# Shaping a minibinder around a methionine

A methionine sits on a strand of the target, near a tyrosine, a histidine and several lysines. This site belongs to a winged helix-turn-helix domain-containing protein from the Enterobacter cloacae complex, and the binder is a three-helix design of 64 residues. All structures and binding effects here are predicted by computation rather than measured in a laboratory.

Target: MNRLINCYGNFESERLKIKNNRVVYLKSNHAMIKLAKNQHKLLICLIAEINCKQKIIERLWGGGDTSHDNKYNQLIFKLRKSLSAAGFPDDTILTIHRYGVCLNKNLLVKKTDPLLMKHDTLI

Starting binder: QNEDEAFLIELARYLAKLSKGFKNDKKKQRRFLRYVRKFVSGEASPSEEAEFFRLYQELNKAQQ

Predicted complex (target, then binder):
Amino acid sequence: MNRLINCYGNFESERLKIKNNRVVYLKSNHAMIKLAKNQHKLLICLIAEINCKQKIIERLWGGGDTSHDNKYNQLIFKLRKSLSAAGFPDDTILTIHRYGVCLNKNLLVKKTDPLLMKHDTLI
Amino acid sequence: QNEDEAFLIELARYLAKLSKGFKNDKKKQRRFLRYVRKFVSGEASPSEEAEFFRLYQELNKAQQ
């Protein structure tokens, strides 16, 4: 699990910032959006690198019947549509054929920590 | 906290620049800037936040 996520869903990388009020920022172009509750939960799943469809469904709704497949597909579609309308790149959410979905890896690049950078310099 | 403050200052500056897309409607521009201040400070009500995002989306579409 990405250790920059806390239990309230805050996350920050070089390019992405997510606040616990469900506001998501793309730093490179200042795109921002307030996500619906389940869209936000899905995004947090993907940041935690939970990418398997069945594991995503379990995380969001628990195990269950086929009605979750429809909710999953609809949620992915709506999240992509919302992100695109807000100015996020079309390749923000990627399909992994017959497996699930993931975030584009460029959104998960960790910030260079000033303390870590200073430590590396002192070698 | 300092890093979050610097981000919010940069965001506020960007949103102020973006507000020039409303220059032909000064009432709308002033309203947007008021919502920017509330949004950045975390003082926006849910309805004020929704109106902020509606105006923000309008400005973004106008840039294209």
């Amino acid at each position: 699990m990405n250790r920059l996520i806390n239990c309230y869903g805050n996350f920050e990388s070089e390019r992405l910032k997510i606040k616990n009020n469900r506001v998501v920022y793309l730093k490179s172009n200042h795109a921002m959006i307030k996500l619906a509750k389940n869209q936000h939960k899905l995004l947090i799943c993907l940041i935690a690198e939970i990418n398997c469809k069945q594991k995503i469904i379990e995380r969001l709704w628990g195990g269950g019947d086929t009605s979750h497949d429809n909710k999953y597909n609809q949620l992915i579609f709506k999240l992509r549509k919302s992100l695109s309308a807000a100015g996020f790149p079309d390749d923000t959410i990627l399909t992994i054929h017959r497996y699930g979905v993931c975030l584009n890896k460029n959104l998960l690049v960790k910030k260079t920590d000033p303390l870590l950078m200073k430590h590396d310099t002192l070698i | 906290q300092n890093e979050d403050e610097a981000f919010l200052i940069e965001l506020a500056r960007y949103l102020a620049k973006l507000s020039k897309g409303f220059k032909n409607d000064k009432k709308k521009q002033r309203r947007f800037l008021r919502y920017v201040r509330k949004f950045v400070s975390g003082e926006a009500s849910p309805s004020e936040e929704a109106e902020f995002f509606r105006l923000y989306q309008e400005l973004n579409k106008a840039q294209q």

Each step alters the baseline, the best design so far.

## 1. F39W + N60H

Binder Phe39, in helix 2, rests against target Val23 and Met32, while Asn60, in helix 3, has no steady partner. The modelled interaction gets much stronger, and both changes are kept.

Trp39 retains the old contacts. His60 lies along target Asn29, His30 and Ala31, hydrogen-bonding to the backbone of Asn29 and Ala31. Elsewhere, binder Gln57 reaches target Ala86 and binder Leu15 leaves Met32. The new hydrogen bonds plausibly help, though neither change is tested alone.

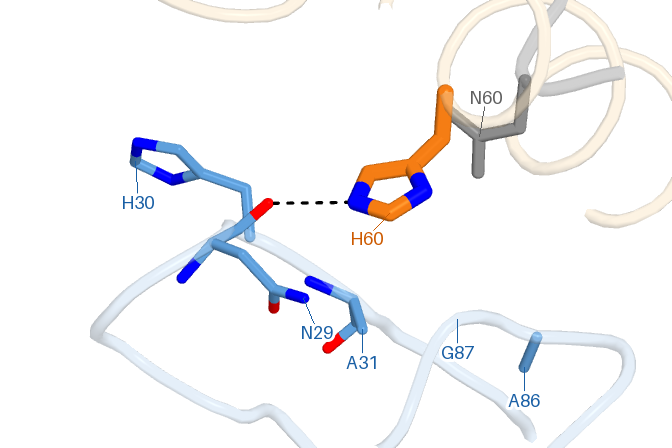
N60H beside target Asn29, His30 and Ala31, with the old side chain gray, the new one orange and target residues blue. Each close-up shows one of several predicted models, with close polar atoms joined by dashes; the description keeps to bonds found in a majority of the models.

## 2. H60L

Leucine replaces the histidine bonded to the target's backbone. This is predicted to diminish binding sharply, so His60 stays. No reliable bound arrangement emerges, probably because leucine's side chain cannot form hydrogen bonds.

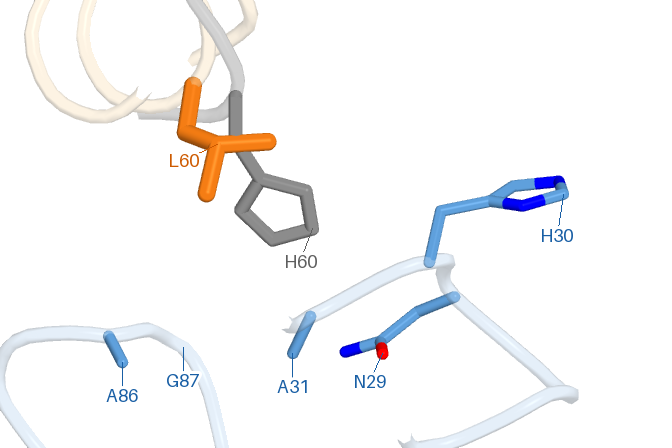
H60L laid onto the baseline pose, near target Asn29, His30 and Ala31.

## 3. F53Y + Y56D

In helix 3, Phe53 covers target Val23, Met32, Ile33 and Lys34; Tyr56 touches target Met32 and hydrogen-bonds to the His30 backbone. The variant is expected to be a far weaker binder and is dropped.

Its placement is uncertain. Burying a hydroxyl or bringing a charge beside methionine could each be costly.

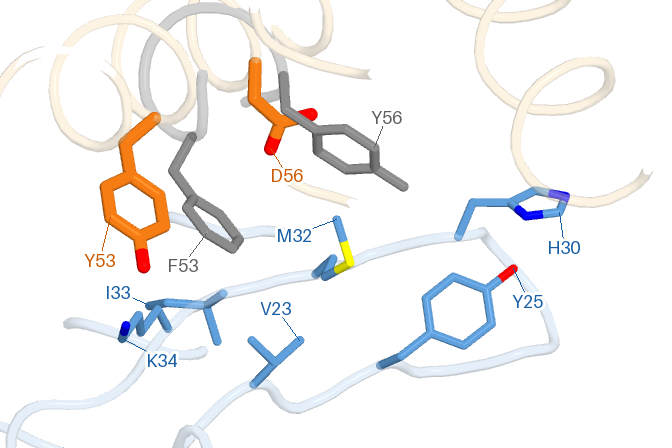
F53Y + Y56D laid onto the baseline pose, near target Val23, His30, Met32, Ile33 and Lys34.

## 4. R31K + H60L

Binder Arg31, in helix 2, has no lasting contact, whereas His60 holds the target's Asn29–Ala31 stretch. Predicted binding falls steeply, and the baseline stands. The variant finds no dependable pose, and step 2 suggests that losing histidine is explanation enough.

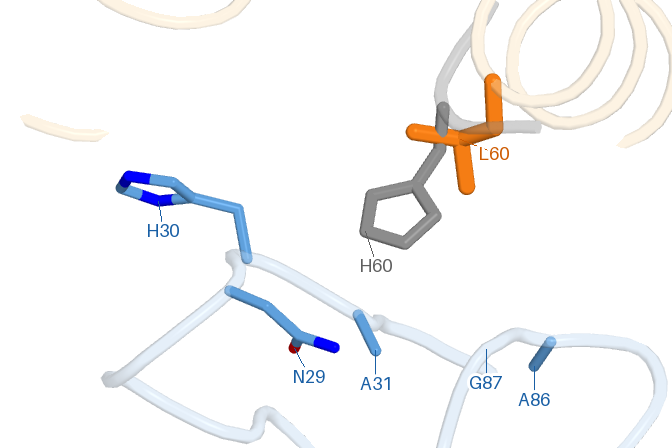
H60L overlaid on the baseline pose, beside target Asn29, His30 and Ala31.

## 5. F7L

Phe7, in helix 1, leans on target Lys17 and Tyr25. With leucine, the modelled interaction gets much weaker, so Phe7 remains. The new contacts cannot be trusted, but a flat ring likely fits better against tyrosine and lysine's hydrocarbon stem.

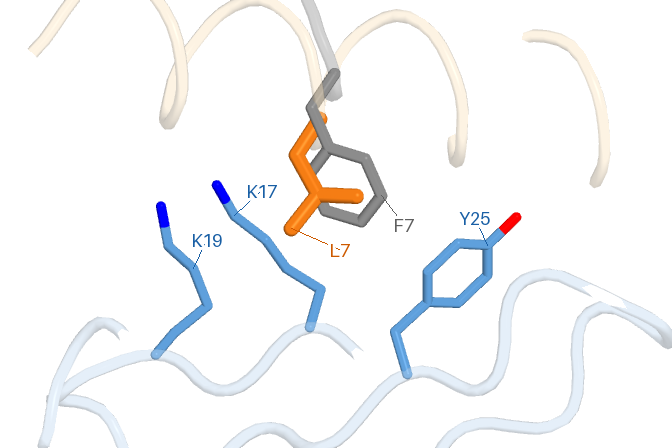
F7L beside target Lys17, Lys19 and Tyr25.

## 6. F52R + Y56F

Both helix 3 rings touch target Met32, and Tyr56 also bonds to the target's His30 backbone. The pair is predicted to diminish binding and is discarded.

The binder adopts a different pose, with Arg52 hydrogen-bonding to the Met32 backbone and Phe56 against His30. Losing aromatic cover over the methionine, or the tyrosine hydroxyl, may outweigh the new bond.

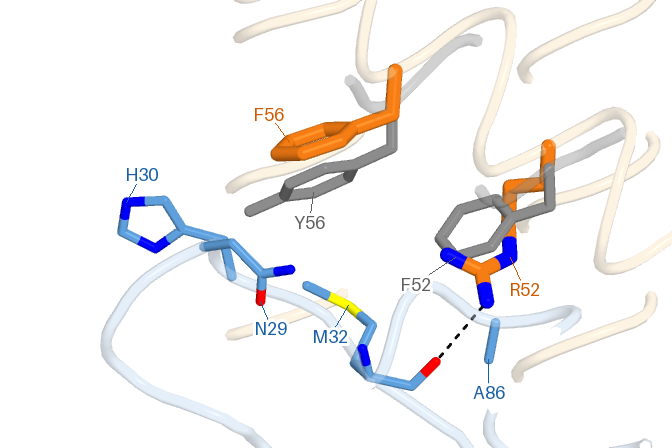
F52R + Y56F near target His30 and Met32, with the old binder laid onto the new pose.

## 7. F7I

Isoleucine replaces the ring facing target Lys17 and Tyr25. A much weaker binder is expected, and the baseline holds. As with leucine, no convincing pose appears, suggesting that hydrophobicity alone cannot replace phenylalanine's size and shape.

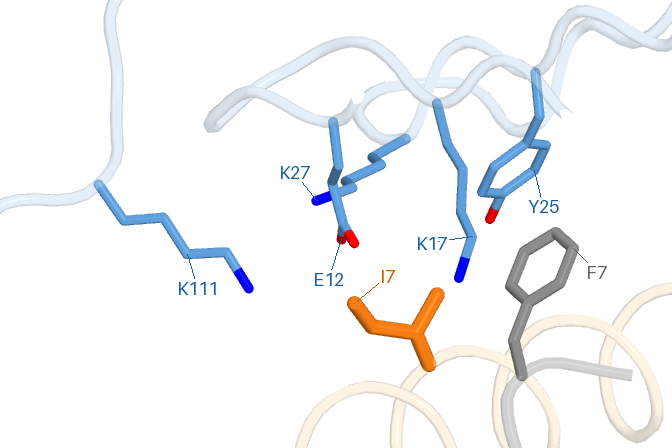
F7I near target Lys17, Tyr25 and Lys27.

## 8. D4E + Q57L

Asp4, in helix 1, forms salt bridges with target Lys17 and Lys19; Gln57, in helix 3, touches target Ala86. The modelled interaction gets weaker, and neither change is kept. Glu4 and Leu57 have the same partners as before, so the contacts leave the loss unexplained.

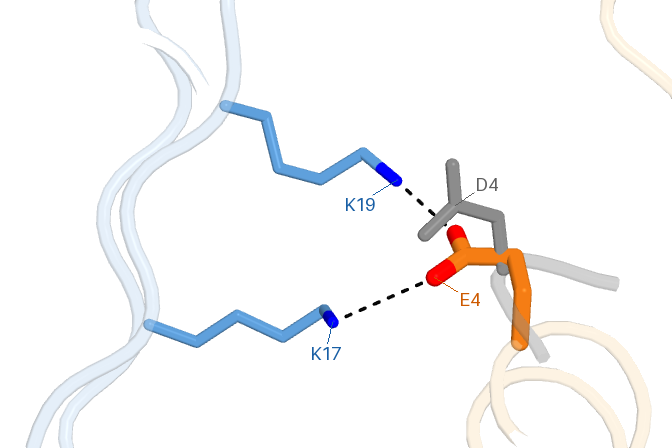
D4E beside target Lys17 and Lys19.

## 9. A12G

Binder Ala12, in helix 1, makes no steady contact with the target. Glycine is predicted to boost binding and joins the baseline.

Gly12 has no partner either, but binder Glu10 now meets target His30. A subtle adjustment of the helix is possible, though the cause is unclear, especially as glycine usually destabilizes helices.

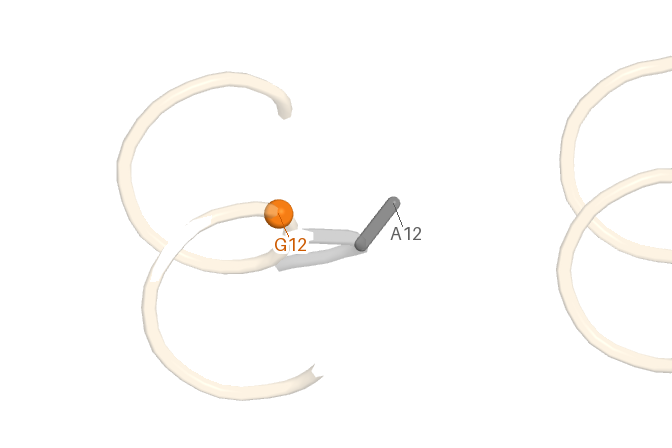
A12G, with no target residue close enough to draw.

## 10. E3S + Q57K

Glu3, in helix 1, forms a salt bridge with target Lys111 but lies near the like charge of target Glu12. In this baseline, Gln57 touches target Ala86 and hydrogen-bonds to the Met32 backbone. The modelled interaction weakens greatly, and the pair is set aside.

No trustworthy pose results. The loss of the salt bridge or hydrogen bond might matter in this particular sequence.

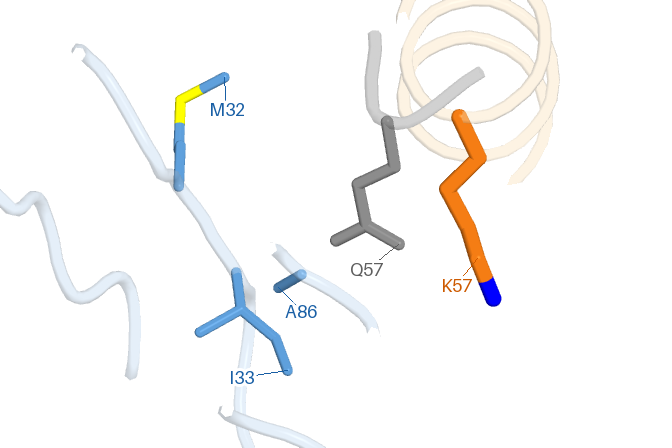
Q57K near target Met32, Ile33 and Ala86.

## 11. E3S + Q57K + E58K

The same changes to Glu3 and Gln57 come with one at Glu58, a helix 3 residue without a steady target partner. This design is expected to be a stronger binder and becomes the baseline.

Ser3 hydrogen-bonds to target Glu12 and Lys57 lies against target Ala85 and Ala86, while His60 loses its bond to target Asn29. Only E58K separates this step from the previous one, so it makes the difference in this background. Lys58 gains no contact, so its effect may come through overall charge.

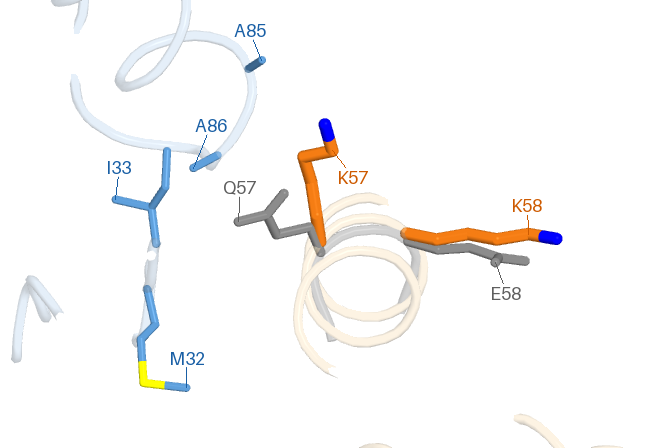
Q57K + E58K near target Met32, Ile33, Ala85 and Ala86.

## 12. D4R + F7L + Y14E + F53Y

Asp4 pairs with target Lys17 and Lys19, and Phe7 touches those lysines and Tyr25. Tyr14, also in helix 1, meets target His30, while Phe53 covers the patch around target Met32. Together the changes are predicted to diminish binding severely, and none is retained.

The binder has no reliable placement. Arginine may repel the lysines, and F7L was already damaging alone, but the individual effects cannot be separated.

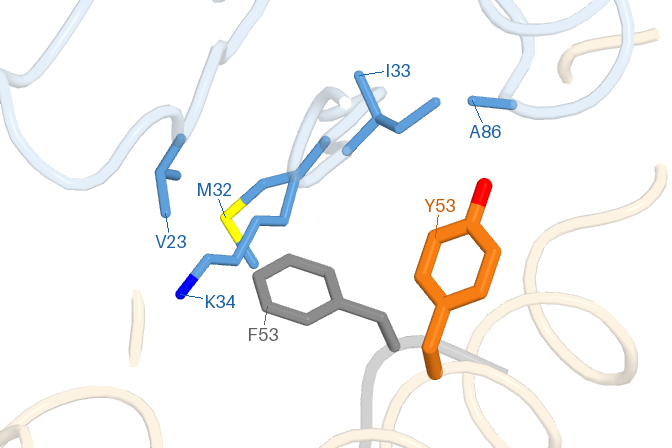
F53Y laid onto the baseline pose, near target Val23, Met32, Ile33 and Lys34.

## 13. F7D + K57Y

Phe7 rests on target Lys17, Lys19 and Tyr25, and Lys57 on target Ala85 and Ala86. The result is expected to be a far weaker binder, leaving the baseline unchanged.

The pose is unresolved. Aspartate might attract the lysines, but it probably cannot replace the ring's broad surface; Tyr57 may also contribute to the loss.

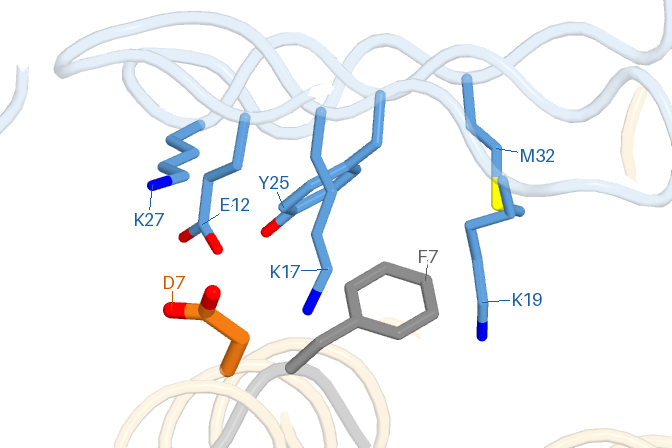
F7D near target Lys17, Lys19 and Tyr25.

## 14. L8A + K17R + S41A

Binder Leu8 and Lys17, in helix 1, and Ser41, in helix 2, all lack steady target contacts. Computed binding weakens, so the changes are dropped.

Their replacements also lack partners, and His60 even regains its bond to target Asn29. The contacts do not account for this outcome.

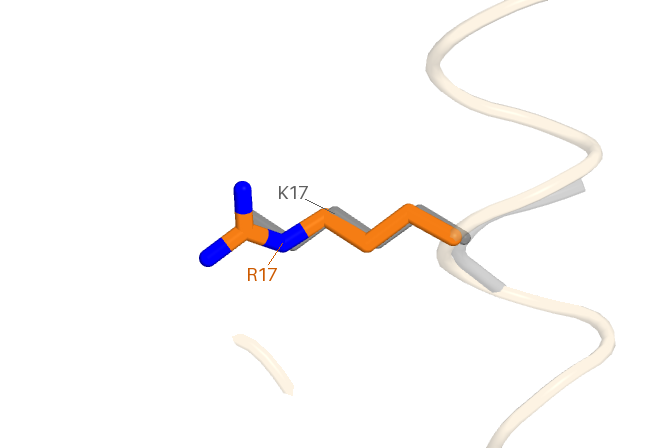
Binder K17R, with no target residue near enough to show.

## 15. L11V + K17R + F22L + P46D

Leu11, in helix 1, touches target Met32. Binder Lys17 and Phe22, in the same helix, and Pro46, in helix 3, have no regular target partner. The modelled interaction gets stronger, and all four changes are carried forward.

Val11 touches target Tyr25 and Met32, and Arg17 just grazes target His30. Binder Phe7 now reaches Met32, and binder Glu10 meets Tyr25. The smaller valine may let helix 1 settle closer, although no single change can take the credit.

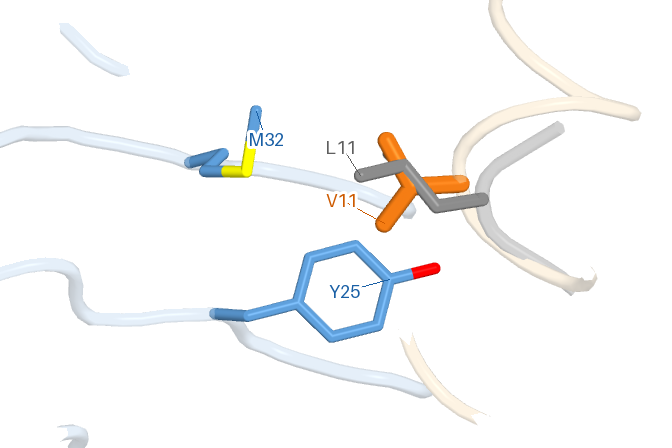
L11V beside target Tyr25 and Met32.

## 16. E49K

Glu49, in helix 3, lies against target Lys34 and forms a salt bridge with it. Reversing the charge is predicted to diminish binding greatly, so Glu49 stays. No credible pose remains, most likely because attraction turns into repulsion between lysines.

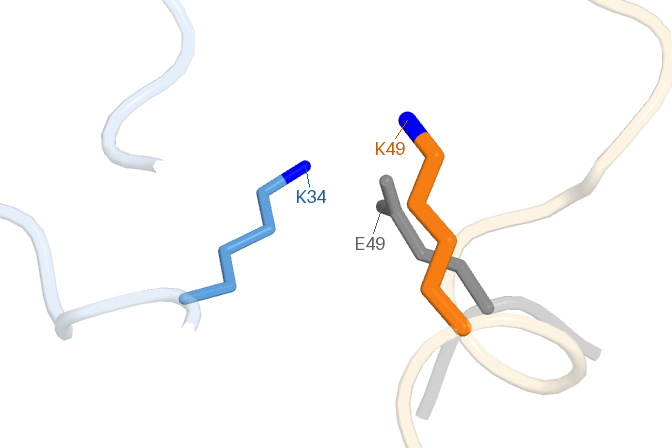
E49K laid onto the baseline pose, beside target Lys34.

## What this target wants from a binder

The best design comes from step 15. It has a confidently modelled interface and is expected to be a far stronger binder than the starting design.

Final binder: QNSDEAFLIEVGRYLARLSKGLKNDKKKQRRFLRYVRKWVSGEASDSEEAEFFRLYKKLHKAQQ

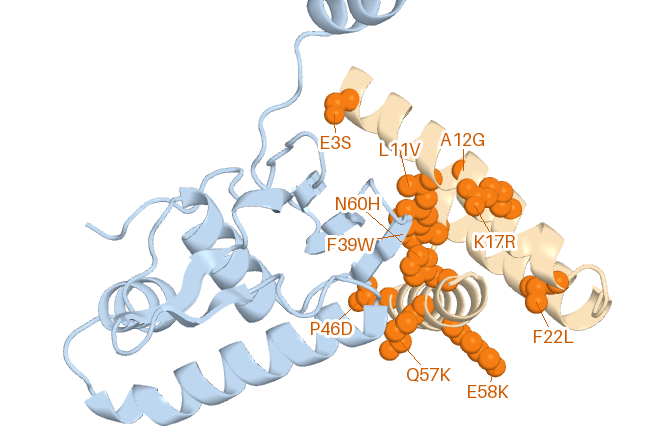
The final complex, with the target pale blue, the binder pale orange and side chains that differ from the start as orange spheres.

The predictions favor a hydrophobic, largely aromatic enclosure for target Met32, built from binder Phe7, Val11, Trp39, Phe52, Phe53 and Tyr56. The case for a ring is clearest at position 7, where leucine and isoleucine each fare badly alone.

Around this core, they favor histidine at binder position 60 against target Asn29–Ala31, aspartate at 4 near target Lys19, and glutamate at 49 facing target Lys34. Binder Ser3 and Lys57 are favored together only when Lys58 accompanies them; like Gly12, this shows that positions outside the interface can matter.

They argue against removing the Phe7 ring, replacing His60 with leucine or placing a positive charge opposite target Lys34. Charged residues at binder positions 52 and 56 also look best avoided, though that evidence comes only from combined changes.